Substitutions in a nanobody designed against a BrnT family toxin

The target was a bacterial BrnT family toxin: MKEIIFEWDENKNQLNKVKHRIDFEEAKTVFYDDDAILFDDPDHSLEEERFLILGITEHDKLCIVSHCYRGEDNIIRIISARKATKNETKTYIRFAGGGRL

The starting nanobody was: QVQLVESGGRLVQTGGSLRLSCAASGDTSGIRKMGWFRQAPGKEREFVAAINLVLDNAYYADSVAGRFTISRDNAKNTVALQMNSLKPEDTAIYYCAAKKASFNGPSIVYWGQGTQVTVSS

In silico complex, binder last:
């Protein structure tokens, strides 16, 4: 079983922190949200398959994290992170729960 | 570790109302969801209601929807279950549960000891 590894461009991390008040160390914690929702990112899918994950960070922020996979799909490269919109919040709420905790 | 203490279970008449409370204590950081399950004699434990404490969204089993309301109390890490229009079928031990997020592994679920609710005909 391969260990999951997170990576990113540190310059992009600093820009994301200034622009969105979210650094990628926090953003990676979304991948451990049991209720997180994974989407394809169709605007960026043709040459590099990109994905969006919607979930709650360790600091209780609902965020969208853009990422792609590297290696044998055991490396997650974080591209950007931002707070969820109101519509994305509604999506998260609609798909949460399902008769379990 | 997290400790959960339920209160409020008692005997009530069909059609009556009851409010259960659950308080979490100990290492409560990272609790993101709290909820209620119930177990009637000879039956498996079943989901009743839960609330996401970050977003305050609640969700319910079909059998209680419209009759039960889960809410966060003003007290930290405390939830309540308001049970209205009670039926004999609601008779069970009601268990509080809390899910604590882990940011490098699977979430952990903690359980209370239960509080008995009995609805008489």
């Amino acid at each position: 079983m391969k260990e999951i590894i997170f990576e990113w461009d540190e310059n992009k991390n600093q820009l994301n922190k200034v622009k969105h008040r979210i650094d990628f160390e926090e953003a990676k914690t979304v991948f451990y949200d049991d209720d997180a929702i994974l989407f394809d990112d169709p605007d960026h899918s043709l040459e590099e398959e990109r994905f969006l994950i919607l979930g709650i960070t360790e600091h209780d922020k609902l965020c969208i994290v853009s990422h792609c996979y590297r290696g044998e799909d055991n490396i997650i490269r974080i591209i950007s992170a931002r707070k969820a919109t109101k519509n994305e919040t509604k999506t998260y709420i609609r798909f949460a729960g399902g008769g379990r905790l | 570790q997290v400790q959960l203490v339920e209160s409020g279970g008692r005997l009530v008449q069909t059609g009556g109302s009851l409010r259960l409370s659950c308080a979490a204590s100990g290492d409560t950081s990272g609790i993101r969801k709290m909820g209620w399950f119930r177990q009637a004699p000879g039956k498996e434990r079943e989901f009743v209601a839960a609330i996401n404490l970050v977003l305050d969204n609640a969700y319910y089993a079909d059998s209680v929807a419209g009759r039960f309301t889960i809410s966060r109390d003003n007290a930290k890490n405390t939830v309540a279950l308001q049970m209205n229009s009670l039926k004999p079928e609601d008779t069970a031990i009601y268990y509080c549960a809390a899910k604590k997020a882990s940011f490098n592994g699977p979430s952990i679920v903690y359980w209370g000891q239960g509080t008995q609710v009995t609805v008489s005909s």

Residues are numbered sequentially along each chain, not by an antibody scheme. All structures, and every verdict on binding, came from computation rather than experiment.

The site on the target included an acidic loop (Asp33 to Asp35), a strand region (Ile56 to Asp60), a helix bearing Tyr92, Ile93 and Ala96, and the tail running through Arg100 and Leu101. Initially, the nanobody's CDR1 supplied positive charges, CDR2 lay against the strand and helix, and CDR3 reached the acidic loop and target Thr29. Framework residues helped hold the tail. Each trial modified the best design so far, called the reference.

Trial 1. G35K/G105N scored far below the reference. Binder Gly35 in CDR1 had only grazed target Leu101, and Gly105 in CDR3 had grazed target Tyr32. The variant could not be docked reliably. Either glycine may have provided space or backbone freedom that a larger residue could not.

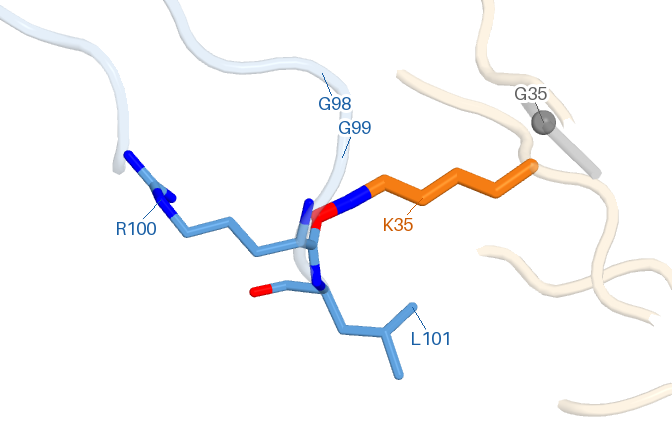
G35K beside target Gly98 to Leu101, with the old side chain in gray, the new one in orange and target residues in blue. The close-ups each come from a single predicted structure, whose polar contacts are dashed; only those that persist from model to model count as bonds in the text.

Trial 2. With G35D/V54L, computed binding dropped steeply. Binder Val54 in CDR2 had rested on target Ile56 and Asp60, but no dependable pose emerged to show the new contacts. A second large setback involving binder Gly35 suggested crowding there, though the longer leucine could also have been responsible.

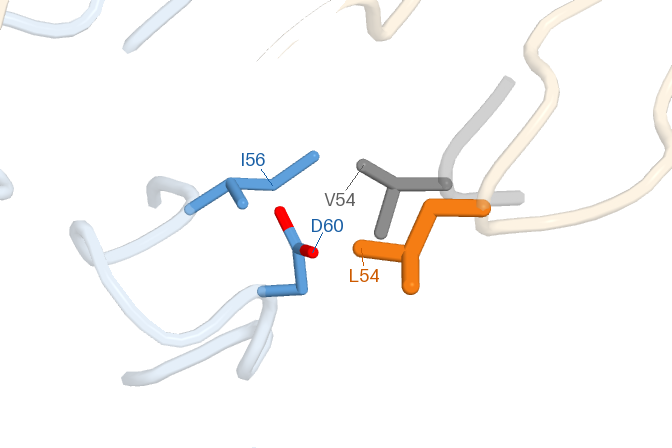
V54L with target Ile56 and Asp60.

Trial 3. Y59F/A98G ranked lower. In CDR2, binder Tyr59 had lain against target Gly97 and Arg100, hydrogen-bonding to the latter's backbone. Phenylalanine, lacking the hydroxyl, lost that bond and touched Ala96 and Gly97 instead. CDR3 position 98 only brushed target Leu101 either way, making the missing hydroxyl the likelier cause.

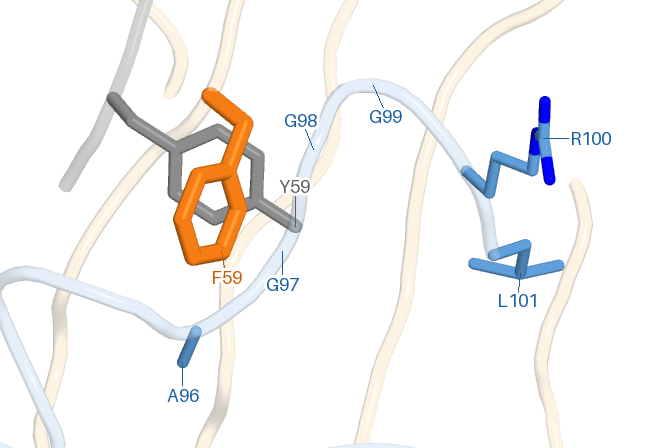
Y59F with target Ala96 to Leu101.

Trial 4. R32Y/L55I was predicted to bind much more weakly. Binder Arg32 in CDR1 had formed a salt bridge with target Asp60 and hydrogen bonds to the backbone of Thr57 and Glu58. Binder Leu55 in CDR2 had nestled against target Ile56, Tyr92 and Ile93. The variant's placement was uncertain, so either lost charge or altered hydrophobic shape might have mattered.

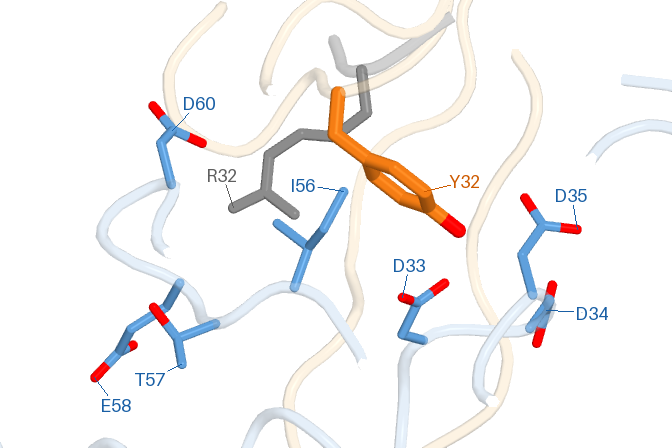
R32Y with target Asp33 to Asp35, Ile56 to Glu58 and Asp60.

Trial 5. N52H/K99R scored above the reference and replaced it. In CDR2, binder His52 hydrogen-bonded to target Tyr92, which asparagine had scarcely reached. In CDR3, binder Arg99 kept lysine's salt bridge to target Asp34 and its contacts with Leu101, and also packed against Asp34. These additions apparently outweighed a nearby like charge, target Arg100, but neither substitution was tested alone.

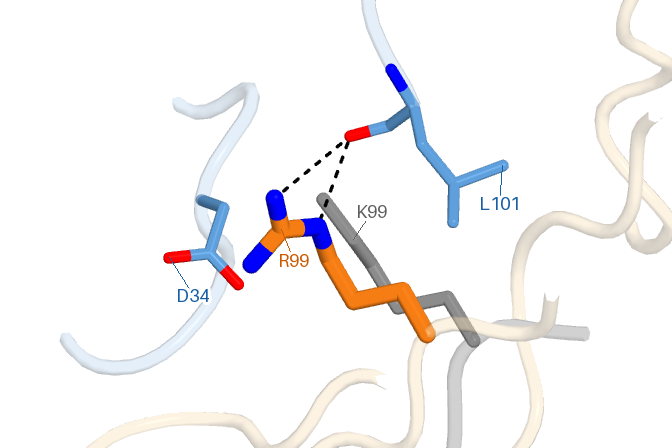
K99R with target Asp34 and Leu101.

Trial 6. Computed binding went up with A101P/F103Y, which became the reference. Binder Tyr103 in CDR3 retained phenylalanine's contacts with target Thr29 and Glu58 and added Tyr32. Binder Pro101 skimmed that same tyrosine, where alanine had made no lasting contact, and may have stiffened the loop. Meanwhile, binder Arg32 switched its salt bridge from target Asp60 to Asp33.

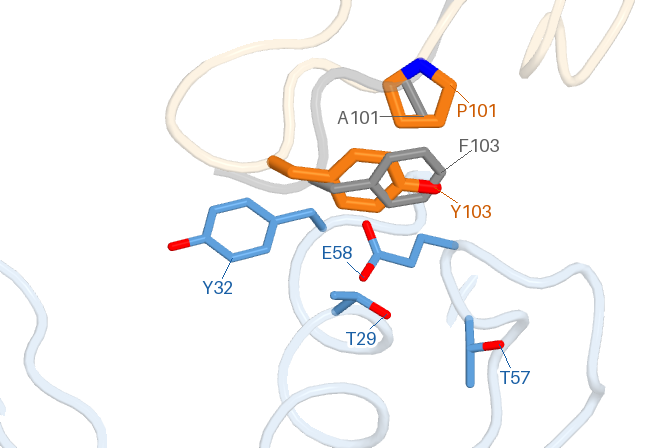
F103Y and A101P with target Thr29, Tyr32, Thr57 and Glu58.

Trial 7. N57F was predicted to bind more tightly and was carried forward. Binder Asn57 in CDR2 had touched target Ile93, whereas phenylalanine covered both Ile93 and Ala96. A nonpolar ring plausibly suited this hydrophobic helix face better. Binder Tyr59 also regained the bond to the target Arg100 backbone that it had lost in trial 5, while binder His52 lost its bond to target Tyr92.

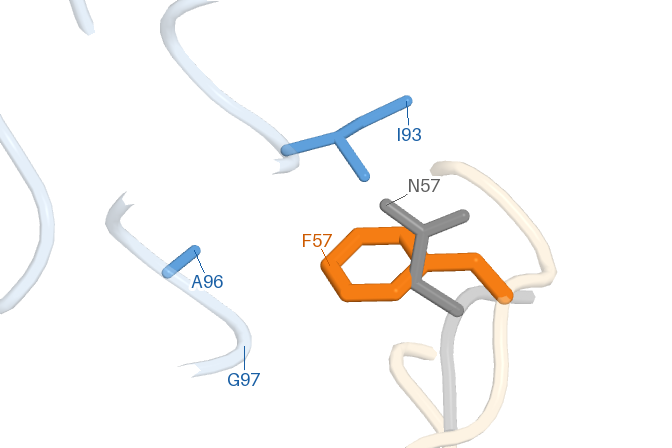
N57F with target Ile93, Ala96 and Gly97.

Trial 8. G35P/Y103M ranked far lower. Binder Met103 kept contact with target Thr29 and Tyr32 but lost Glu58. Binder Pro35, like glycine, hardly met target Leu101, yet nearby Lys33 of the binder stopped packing against that leucine. Proline may have distorted CDR1, and methionine may have been a poor substitute for a flat ring.

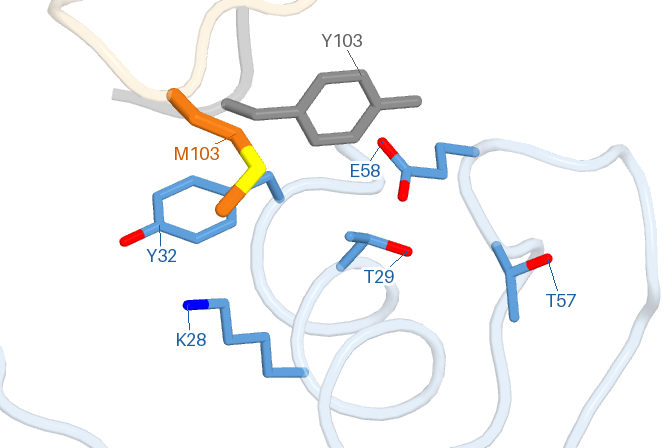
Y103M with target Lys28, Thr29, Tyr32, Thr57 and Glu58.

Trial 9. Computed binding went down with Y103D/N104D. Binder Tyr103 had spanned target Thr29, Tyr32 and Glu58, and its neighbor Asn104 had lightly touched Tyr32. Neither aspartate held a stable contact. Short, negative side chains probably offered too little packing and were unwelcome near the acidic surface.

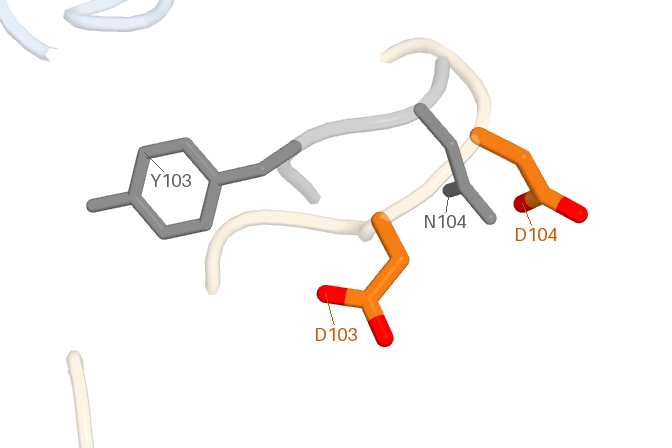
Y103D and N104D, with the old binder superimposed on the new pose and no target residue within drawing range.

Trial 10. S107T scored below the reference. In CDR3, threonine preserved serine's hydrogen bond to target Asp34 and added packing against it. However, binder Arg99 lost its packing and salt bridge there, pairing with target Asp35 instead. One extra methyl group thus seemed to displace a useful neighbor.

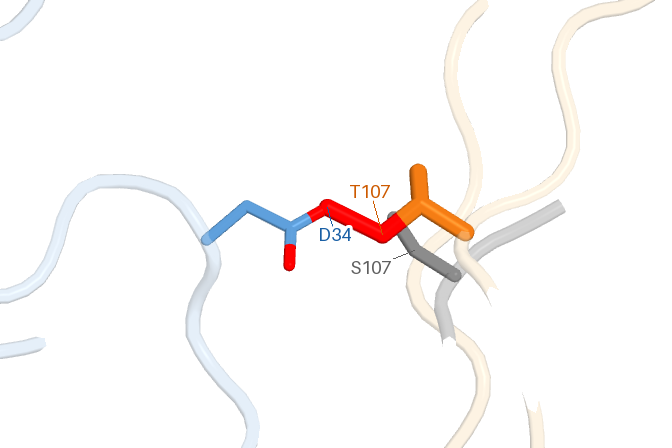
S107T with target Asp34.

Trial 11. A50V/Y59H was predicted to bind more weakly. In CDR2, binder Val50 packed against target Leu101, which alanine had only grazed. Binder His59 hydrogen-bonded to the backbone of target Ile93 and Ala96 but gave up tyrosine's contacts with Gly97, Gly99 and Arg100. The new contacts apparently did not compensate for that hold on the tail.

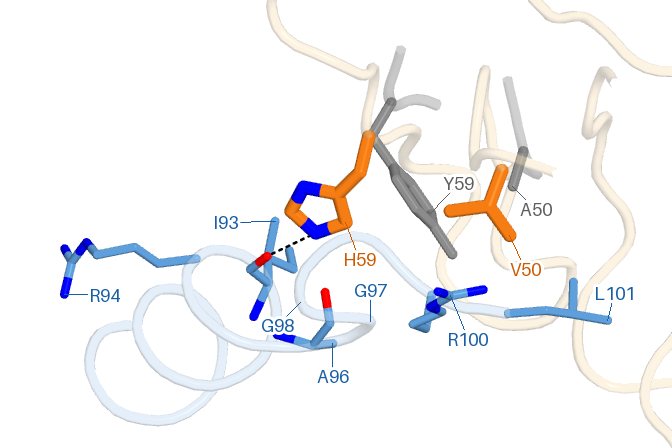
Y59H and A50V with target Ile93, Arg94, Ala96 to Gly98, Arg100 and Leu101.

Trial 12. H52N/F57Y ranked lower. Binder Tyr57 kept target Ile93 but lost Ala96, perhaps because its hydroxyl suited that nonpolar spot poorly. Restoring binder Asn52 removed histidine's faint contacts with target Asp35 and Tyr92. Either change could have contributed.

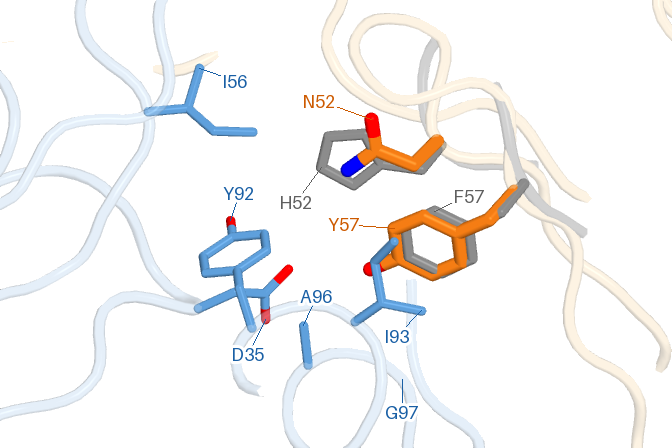
F57Y and H52N with target Asp35, Ile56, Tyr92, Ile93, Ala96 and Gly97.

Trial 13. Computed binding fell sharply with K33M/S107D. In CDR1, binder Met33 still packed against target Leu101 but lacked lysine's salt bridge to Asp35 and hydrogen bond to the Ala96 backbone. Binder Asp107 bonded to target Asp34 through backbone atoms while setting negative charge beside it. Both substitutions likely worsened the electrostatic match.

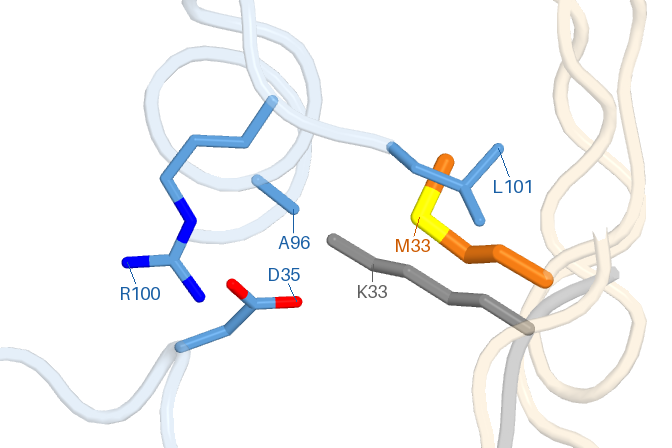
K33M with target Asp35, Ala96, Arg100 and Leu101.

Trial 14. V109I scored about level with the reference, which was retained. At this CDR3 position, both valine and isoleucine only brushed target Leu101, so the added carbon seemed to have little to act on.

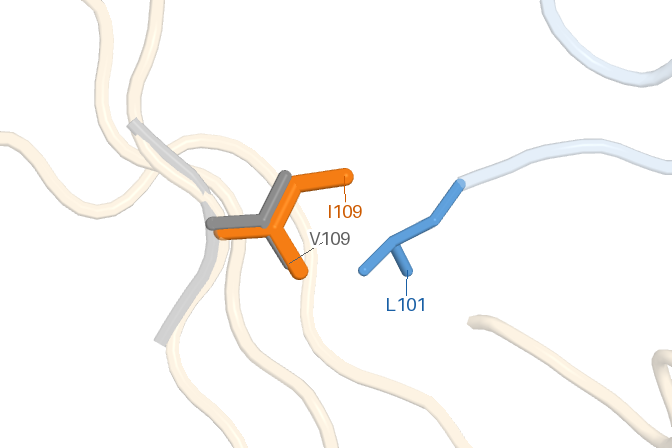
V109I with target Leu101.

Trial 15. F57N/Y103F ranked far below the reference. These two reversions cost binder position 57 its contact with target Ala96 and shifted the ring at binder position 103 from target Tyr32 to Thr57. Binder Tyr59 also let go of target Gly99 and Arg100. The result agreed with trials 6 and 7, without showing how much each reversion cost.

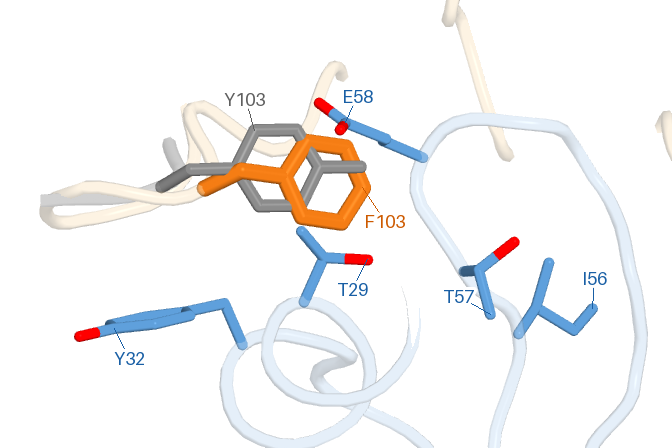
Y103F with target Thr29, Tyr32 and Ile56 to Glu58.

Trial 16. Y59S/R99G lowered computed binding. Binder Ser59 touched target Gly97 and bonded to the Gly98 backbone but no longer reached Gly99 or Arg100. Binder Gly99 lost arginine's salt bridge to target Asp34 and its firm contact with Leu101. Shortening both side chains probably loosened the grip on the loop and tail.

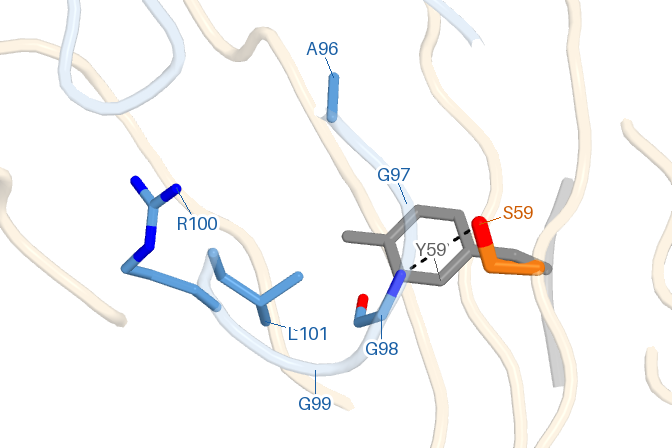
Y59S with target Ala96 to Leu101.

The best design came from trial 7 and carried N52H/N57F/K99R/A101P/F103Y. It ranked far above the start, with a confidently modelled interface: QVQLVESGGRLVQTGGSLRLSCAASGDTSGIRKMGWFRQAPGKEREFVAAIHLVLDFAYYADSVAGRFTISRDNAKNTVALQMNSLKPEDTAIYYCAARKPSYNGPSIVYWGQGTQVTVSS

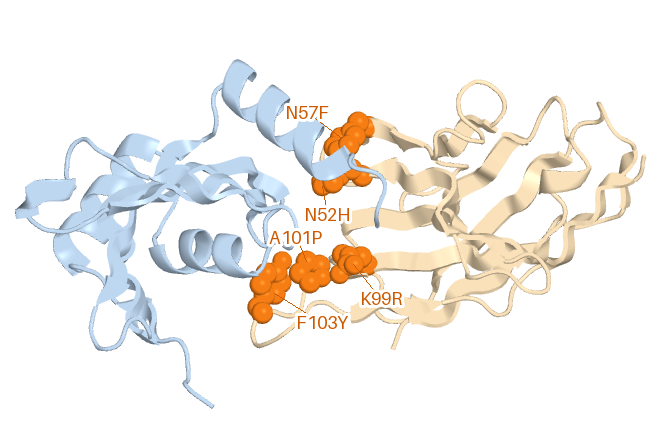
The final complex, with the target in pale blue, the binder in pale orange and side chains that differ from the start as orange spheres.

Against this target, the predictions favored positive charge facing the acidic loop: binder Arg32, Lys33 and Arg99 paired with target Asp33, Asp35 and Asp34, respectively, with a small serine at binder position 107. They also favored hydrophobic cover for target Ile56 and the helix, supplied by binder Val54, Leu55 and Phe57, of which Phe57 was supported by a single substitution. Tyrosine suited binder position 59, where it both packed and hydrogen-bonded along the tail beside framework Phe37 and Phe47. It also suited position 103, against target Thr29, Tyr32 and Glu58. Binder His52 and Pro101 arrived in favored pairs, but their own contributions remained unclear.

The predictions argued against acidic residues in CDR3, extra bulk at binder position 107, and removing the CDR1 charges or the rings at 57 and 103. Every variant replacing binder Tyr59 or Gly35 also ranked lower, although each carried a second substitution.